Designing a nanobody against the transcriptional regulator LrpC

Target, the HTH-type transcriptional regulator LrpC from Eubacteriales: MDTTDLKIIDHLKNHGRATIKEIGSVVNLSSPAVTERVKRLEENGLIKGYQAEIDYAKLGKAMQAFVAVDVEPKKYENFCAFCQETPAILSHFHIIGPHNAMLHVAVTGSEELSQLLSKIQFYGVSQTSVILNRIF

Starting binder, a nanobody (VHH): EVQLVESGGGLVQPGGSLRLSCVGSGRTSSIIAMGWYRQAPGQEPEFLARIGNSGRIKYADSVKGRFTISRDLAKSTVYLQMDYLKPEDTAVYYCNAFGNYEPSEAWGQGTQVTVSS

In silico complex, binder last:
């Protein structure tokens, strides 16, 4: 991986729908050369994929939170499946510390958050930090 | 309540294949995911594979590439295709389902898989 690959990654990081032509202009390469580099980065797993950044408030999800959970070891596999099957849970990280899971959630409001937390409590003790806004 | 019944176990030679089935009945609409575990005598159950209602699948690293989970949603049935079986795969295989209800988990009674020449 060279400095040109790093420039491609940096541009895609901020412009996920950038065309091959646009990337070529940024890194001064032909479209075939950019295509080959992007393909290599995807094939070797450095680029894991692409996704949209969603304004969840416009989807009616007015409240976001981080929910840290100390999941009982015996329940961890079921907890992972529960999270993956629960649309309000946007991401799940396995972490180290007093909690072993960190969830990012988006819900319509306090009632949905309460219902979600009630389901989470089956797996372990949780601590919720409501997100007031995103700085960047 | 959910009841689970496994079938398809048996004796197979190393390198052989078996297909396990698990049929769920009862309150199956409340299931979040169904899957497979196995247990050798004196050991904790080992997770093998699960499939969620969304179709999302997870495999344990120990069986990835050799075992394939699939389902028939209409019949609340999951299958485990086990290929390239090794003596180490000898265990009782259990079907599992869980949901956000009490009791939160259902387990089948298990089906014996023995891999031996």
């Amino acid at each position: 991986m060279d400095t040109t690959d790093l420039k491609i990654i940096d541009h895609l990081k901020n412009h996920g729908r950038a065309t091959i032509k646009e990337i070529g202009s940024v890194v001064n390469l032909s479209s075939p050369a950019v295509t080959e580099r992007v393909k290599r980065l995807e094939e070797n797993g450095l680029i894991k994929g692409y996704q949209a950044e969603i304004d969840y408030a416009k989807l009616g999800k007015a409240m976001q939170a981080f929910v840290a959970v100390d999941v009982e070891p015996k329940k961890y596999e079921n907890f992972c499946a529960f999270c993956q099957e629960t649309p309000a849970i946007l991401s799940h990280f396995h972490i180290i510390g007093p909690h072993n899971a960190m969830l990012h959630v988006a819900v319509t409001g306090s009632e949905e958050l309460s219902q979600l937390l009630s389901k989470i409590q089956f797996y372990g003790v949780s601590q919720t930090s409501v997100i007031l806004n995103r700085i960047f | 309540e959910v009841q689970l019944v496994e079938s398809g176990g048996g004796l197979v030679q190393p390198g052989g294949s078996l297909r396990l089935s698990c049929v769920g009945s009862g309150r199956t609409s409340s299931i979040i995911a169904m899957g497979w575990y196995r247990q050798a005598p004196g050991q904790e159950p080992e997770f093998l594979a699960r499939i969620g209602n969304s179709g999302r699948i997870k495999y344990a690293d120990s069986v990835k590439g050799r075992f394939t989970i699939s389902r028939d949603l209409a019949k609340s049935t999951v299958y485990l295709q086990m290929d390239y079986l090794k003596p180490e795969d000898t265990a009782v295989y259990y079907c599992n389902a869980f949901g956000n209800y009490e009791p939160s988990e259902a387990w089948g009674q298990g089906t014996q898989v023995t891999v031996s020449s």

The site is helical, with one stretch of the target running from Lys75 to Glu85 and another from Ser118 to Tyr123. It mixes polar residues, including Glu77, Asn78, Gln84 and Glu85, with the nonpolar Ala81, Phe82 and Phe122. Numbering is sequential along each chain and follows no antibody scheme.

All structures and binding outcomes here come from computation, not experiment. Each step modifies the parent, meaning the best design so far.

1. Binder Phe98, in CDR3, rests against target Asn78 and Ala81. What does F98L do? Prediction: Affinity is expected to stay about the same, and the parent is kept. Leu98 retains both contacts and adds target Phe82. Binder Tyr37 gains a hydrogen bond to Asn78, while binder Arg50 loses its bond to Gln84 and binder Asn100 leaves Phe82. These gains and losses may cancel.

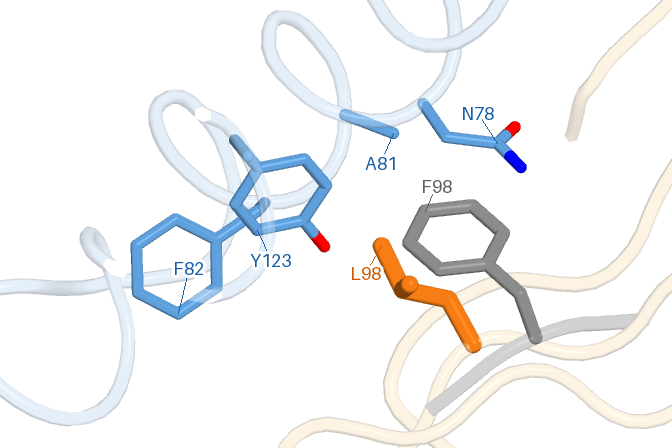
F98L beside target Asn78, Ala81, Phe82 and Tyr123, with the old side chain gray, the new one orange and target residues blue. Here and below, any dashes link polar atoms that lie close in one sampled model; the text follows the consensus of the predictions, so the two can differ.

2. Binder Ile32, in CDR1, lies against target Phe82 and Glu85, and binder Glu105, in CDR3, hydrogen-bonds to target Asn78. How do I32V and E105I fare together? Prediction: The pair is expected to reduce affinity greatly and is discarded. The variant cannot be placed reliably on the target. A smaller nonpolar contact or a missing hydrogen bond could be responsible, but the two cannot be separated.

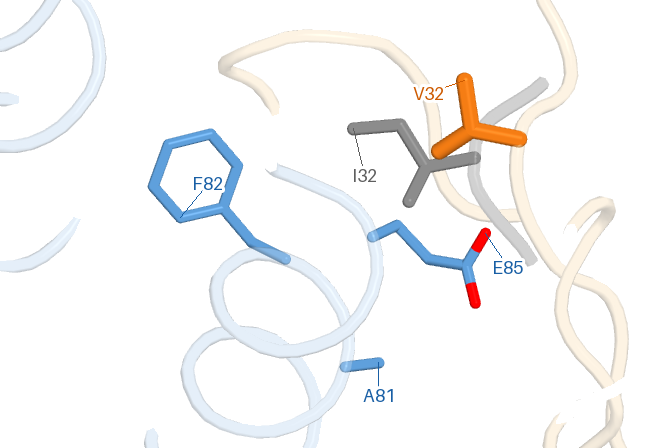
I32V, with the variant laid onto the parent's pose, near target Ala81, Phe82 and Glu85.

3. Binder Asn53, in CDR2, has a backbone hydrogen bond with target Glu85, and binder Phe98 touches Asn78 and Ala81. What follows from N53K with F98L? Prediction: Enhanced affinity is expected, and both substitutions enter the parent. Lys53 keeps the backbone bond, and Leu98 adds target Phe82 as binder Asn100 loses it. Since F98L alone is neutral, Lys53 appears to help, at least alongside Leu98. Its positive charge may suit the acidic Glu85, although no salt bridge appears.

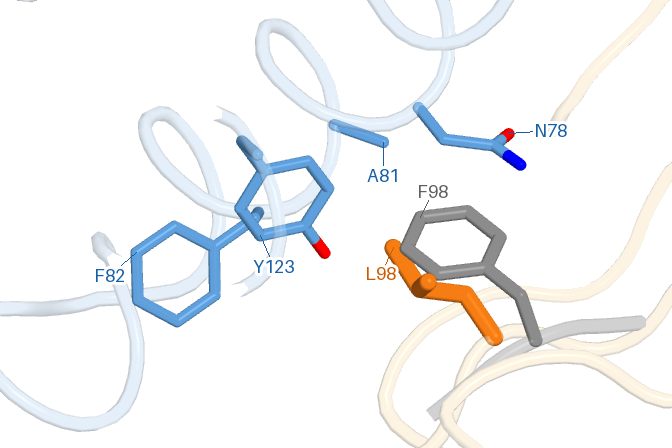
F98L among target Asn78, Ala81, Phe82 and Tyr123.

4. Binder Arg56, in CDR2, hydrogen-bonds to the backbone of target Gln84. What is the effect of R56W? Prediction: It is expected to reduce affinity, so Arg56 stays. Trp56 touches target Ala81, Gln84 and Glu85 and hydrogen-bonds to Glu85, while packing against target Glu77 shifts from binder Lys58 to Arg50. The broader contact does not explain the decline.

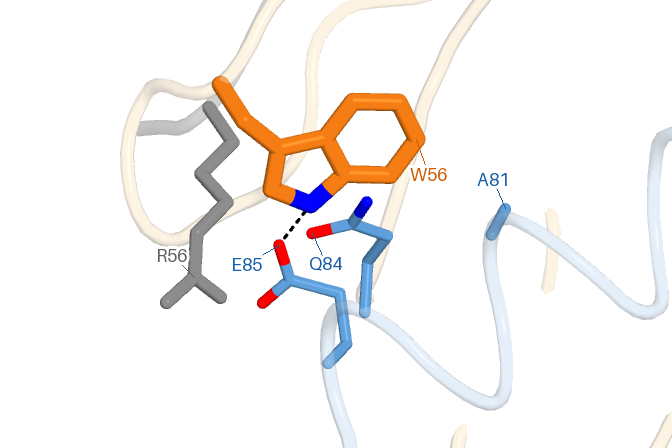
R56W beside target Ala81, Gln84 and Glu85.

5. Binder Glu102, in CDR3, makes no lasting contact with the target. What happens with E102P? Prediction: This substitution is expected to enhance affinity and is carried forward. Pro102 makes no lasting contact either, but neighboring Pro103 now meets target Lys119 as Ser104 loses its packing with target Phe122. Binder Arg50 gains contact with target Cys80 and a hydrogen bond to the Glu77 backbone. Proline restricts backbone motion, so it may hold the loop in a useful shape.

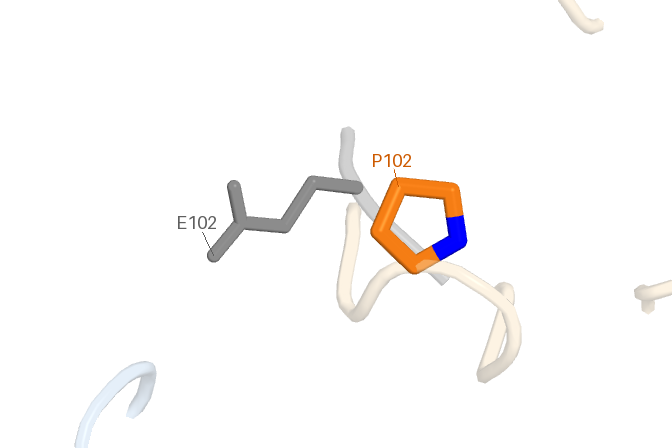
E102P, with no target residue near enough to be drawn.

6. Binder Glu105 hydrogen-bonds to target Asn78 and leans on Phe122. How does E105Y compare? Prediction: A large reduction in affinity is expected, and the parent stands. Tyr105 keeps the Phe122 contact but loses the hydrogen bond. Binder Tyr37 also loses its bond to Asn78, and Arg50 its bond to the Glu77 backbone, while binder Tyr101 replaces Asn100 against target Lys119. The carboxylate probably supports a polar network around Asn78 that a bulky ring cannot maintain.

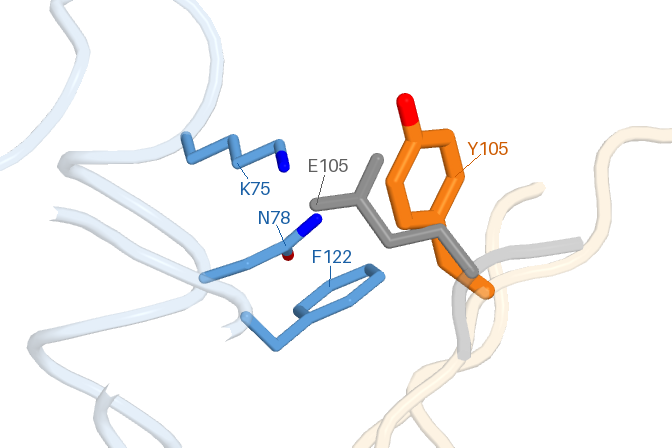
E105Y near target Lys75, Asn78 and Phe122.

7. In the current parent, binder Arg56 lies against target Gln84. What does R56N change? Prediction: Expected affinity is essentially unchanged, and the substitution is not adopted. Asn56 only grazes Gln84 and Glu85, and binder Lys58 loses its packing against target Glu77. Arginine thus seems dispensable, which suggests that the trouble in step 4 is tryptophan's bulk more than the lost charge.

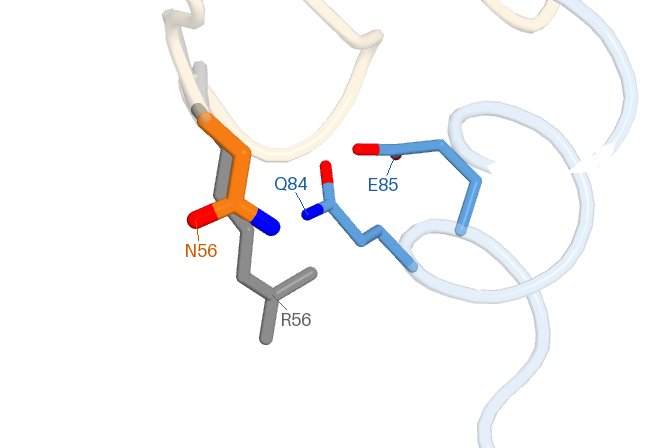
R56N next to target Gln84 and Glu85.

8. Binder Arg50, in CDR2, forms a salt bridge with target Glu77, hydrogen-bonds to its backbone and to Gln84, and touches Cys80 and Ala81. What comes of R50K? Prediction: Affinity is expected to hold level, so the parent remains. Lys50 lies along target Glu77, Asn78 and Ala81 and hydrogen-bonds to Asn78, which loses its bond to binder Tyr37. Either the new contacts compensate or arginine's are worth less than they appear.

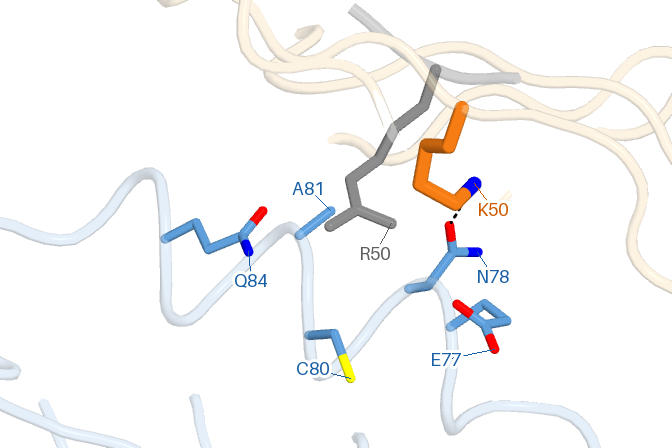
R50K with target Glu77, Asn78, Cys80, Ala81 and Gln84.

9. Binder Pro103, in CDR3, sits against target Lys119 and Phe122. How does P103H fare? Prediction: Histidine is expected to reduce affinity and is set aside. His103 has no consistent target contact, binder Glu105 slips off Phe122, and binder Arg50 leaves target Cys80. Proline likely provides both a compact contact surface and a loop shape that positions its neighbors.

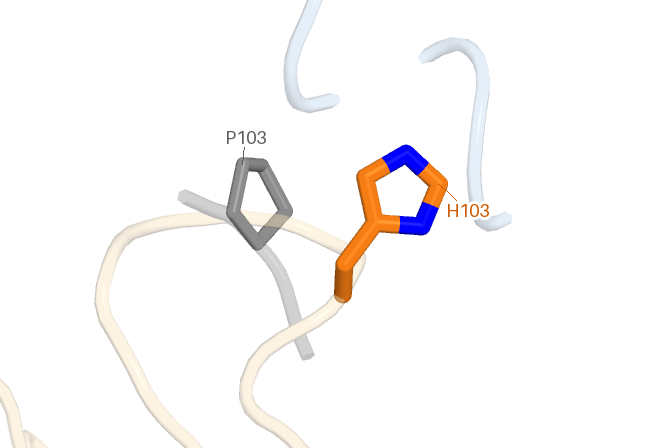
P103H, with the parent laid onto the new pose and no target residue close enough to draw.

10. Binder Ile32 touches target Phe82 and Glu85, while binder Arg50 engages Glu77, Cys80, Ala81 and Gln84. What results from I32F with R50T? Prediction: Together they are expected to enhance affinity, giving a new parent. Phe32 keeps the same partners, Thr50 merely brushes Ala81, and binder Lys58 loses its packing against Glu77. An aromatic ring may fit Phe82 better, and threonine may avoid the cost of burying a long charged side chain. Neither is tested alone, so the credit belongs to the pair.

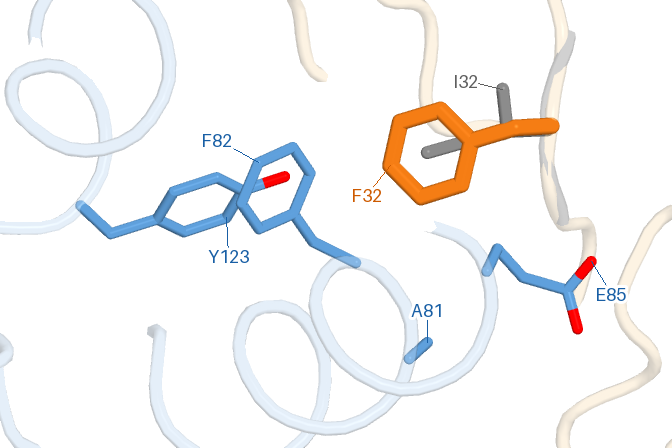
I32F beside target Ala81, Phe82, Glu85 and Tyr123.

11. Binder Pro103 still contacts target Lys119 and Phe122. What does P103V do? Prediction: Reduced affinity is expected, and proline is retained. Val103 keeps both partners and also reaches target Tyr123, so the contacts do not account for the result. Losing proline's backbone constraint is a plausible cause that also fits P103H.

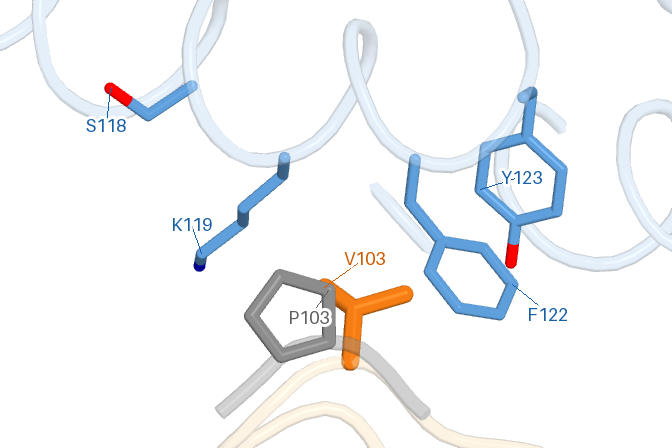
P103V near target Ser118, Lys119, Phe122 and Tyr123.

12. Binder Phe32 rests on target Phe82 and Glu85, and binder Ser54, in CDR2, holds Glu85 through backbone and side-chain hydrogen bonds. What about F32V with S54Q? Prediction: The combination is expected to reduce affinity sharply and is dropped. No trustworthy bound arrangement emerges. Valine may be too small, or glutamine too long to reproduce serine's bonds. Val32 also features in step 2, but never without a second substitution.

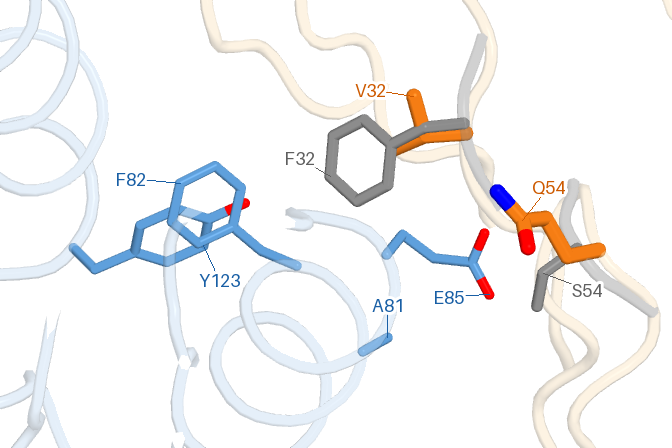
F32V and S54Q with target Ala81, Phe82, Glu85 and Tyr123.

13. Binder Phe32 contacts target Phe82 and Glu85, and binder Leu98 now touches Asn78. Where do F32D and L98F lead? Prediction: Expected affinity falls steeply, leaving the parent in place. The modelled complex is too uncertain to assign contacts. Aspartate is the likelier culprit, since it would put a negative charge beside Phe82 and Glu85, and Phe98 is tolerated in the starting design. This step does not isolate it, however.

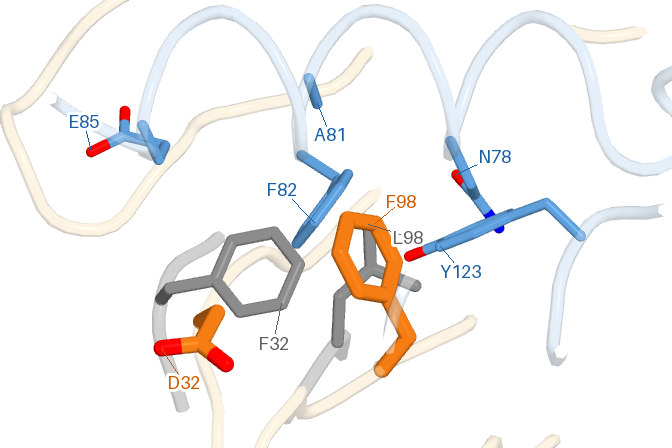
L98F and F32D among target Asn78, Ala81, Phe82, Glu85 and Tyr123.

14. Binder Pro103 meets target Lys119 and Phe122, while binder Ser104 only skims Phe122. How do P103V and S104G behave together? Prediction: They are expected to reduce affinity, and neither is kept. Val103 has no persistent contact, and Gly104 still skims Phe122. Binder Phe32 gains target Ala81, but binder Tyr37 loses its bond to Asn78, and target Glu77 loses both its contact with binder Phe47 and its salt bridge with Lys58. A looser loop may unsettle the wider interface.

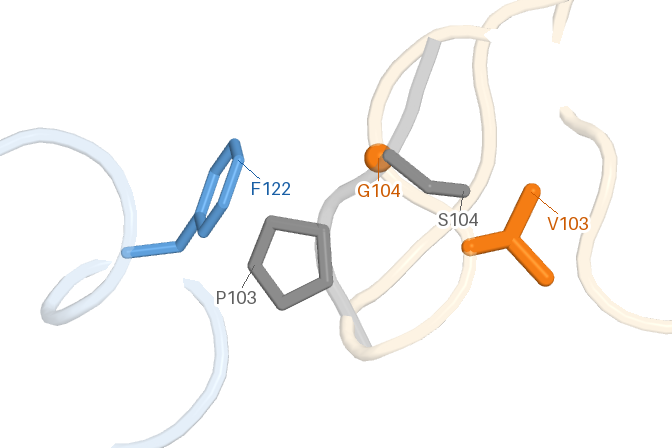
P103V and S104G near target Phe122, with the parent laid onto the new pose.

15. Binder Pro102 has no regular partner on the target. What is the effect of P102E in this parent? Prediction: Restoring glutamate is expected to reduce affinity, so Pro102 stays. Glu102 has no regular partner either, and no other contacts change. As in step 5, an indirect effect on loop shape seems likely.

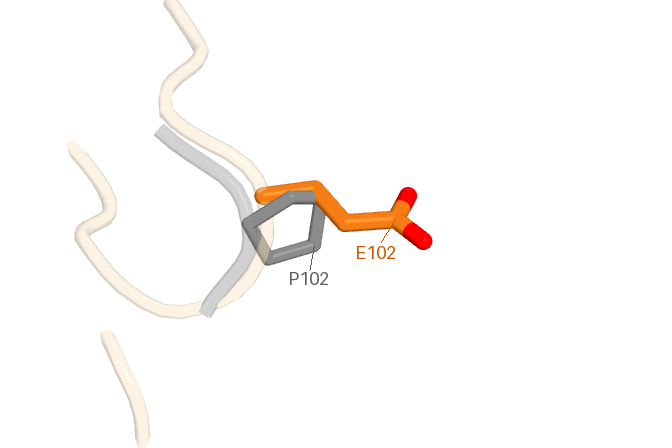
P102E, with no target residue within drawing distance.

16. Binder Asn100, in CDR3, touches target Lys119, and binder Glu105 bonds to Asn78 while contacting Phe122. What follows from N100L with E105F? Prediction: Greatly reduced affinity is expected, and the parent is unchanged. The binder's position on the target is unresolved. Removing the carboxylate at position 105 would fit the loss seen with E105Y, though N100L may contribute.

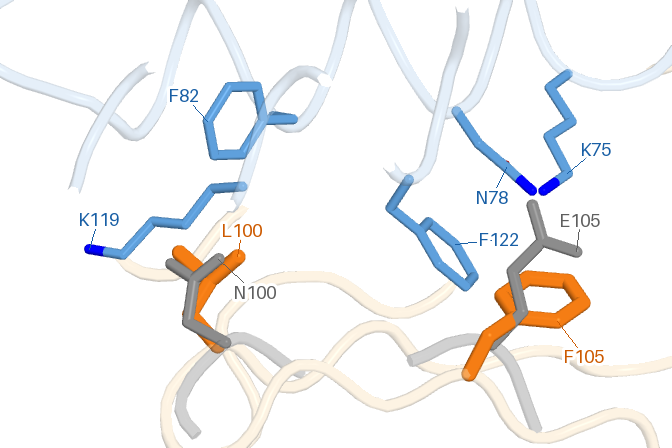
E105F and N100L, with the variant laid onto the parent's pose, near target Lys75, Asn78, Phe82, Lys119 and Phe122.

The best design overall comes from step 10 and carries I32F, R50T, N53K, F98L and E102P. Its predicted affinity is far better than that of the starting nanobody, and its interface is modelled with moderate confidence.

Final sequence: EVQLVESGGGLVQPGGSLRLSCVGSGRTSSIFAMGWYRQAPGQEPEFLATIGKSGRIKYADSVKGRFTISRDLAKSTVYLQMDYLKPEDTAVYYCNALGNYPPSEAWGQGTQVTVSS

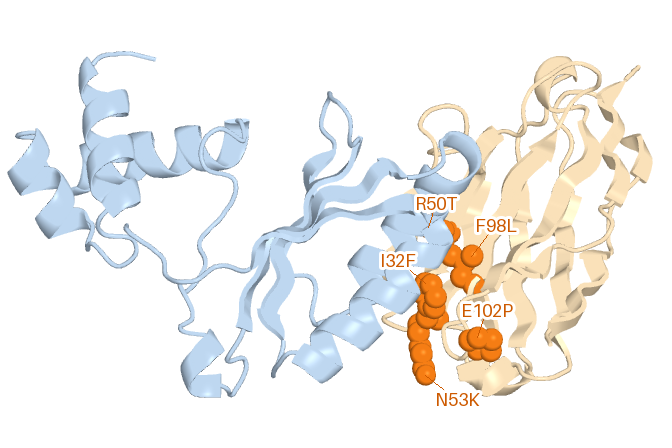
The whole final complex, with the target pale blue, the binder pale orange and side chains that differ from the start as orange spheres.

Against target Phe82 and Glu85, the predictions favor a large nonpolar side chain at binder position 32, with phenylalanine doing best in company with Thr50. They also favor polar partners along this stretch: binder Lys53 and the small Ser54 hydrogen-bond to Glu85, and binder Lys58 forms a salt bridge with target Glu77, which framework Phe47 also touches. Target Asn78 takes hydrogen bonds from binder Tyr37 and Glu105, with Leu98 alongside. In CDR3, prolines are preferred at 102 and 103, probably to shape the loop that meets target Lys119 and Phe122.

Binder positions 50 and 56 do not appear to need arginine. The predictions disfavor tryptophan at 56, replacing either proline, and exchanging Glu105 for an aromatic or nonpolar residue. On the weaker evidence of paired substitutions, they also disfavor valine or aspartate at 32, glutamine at 54 and leucine at 100.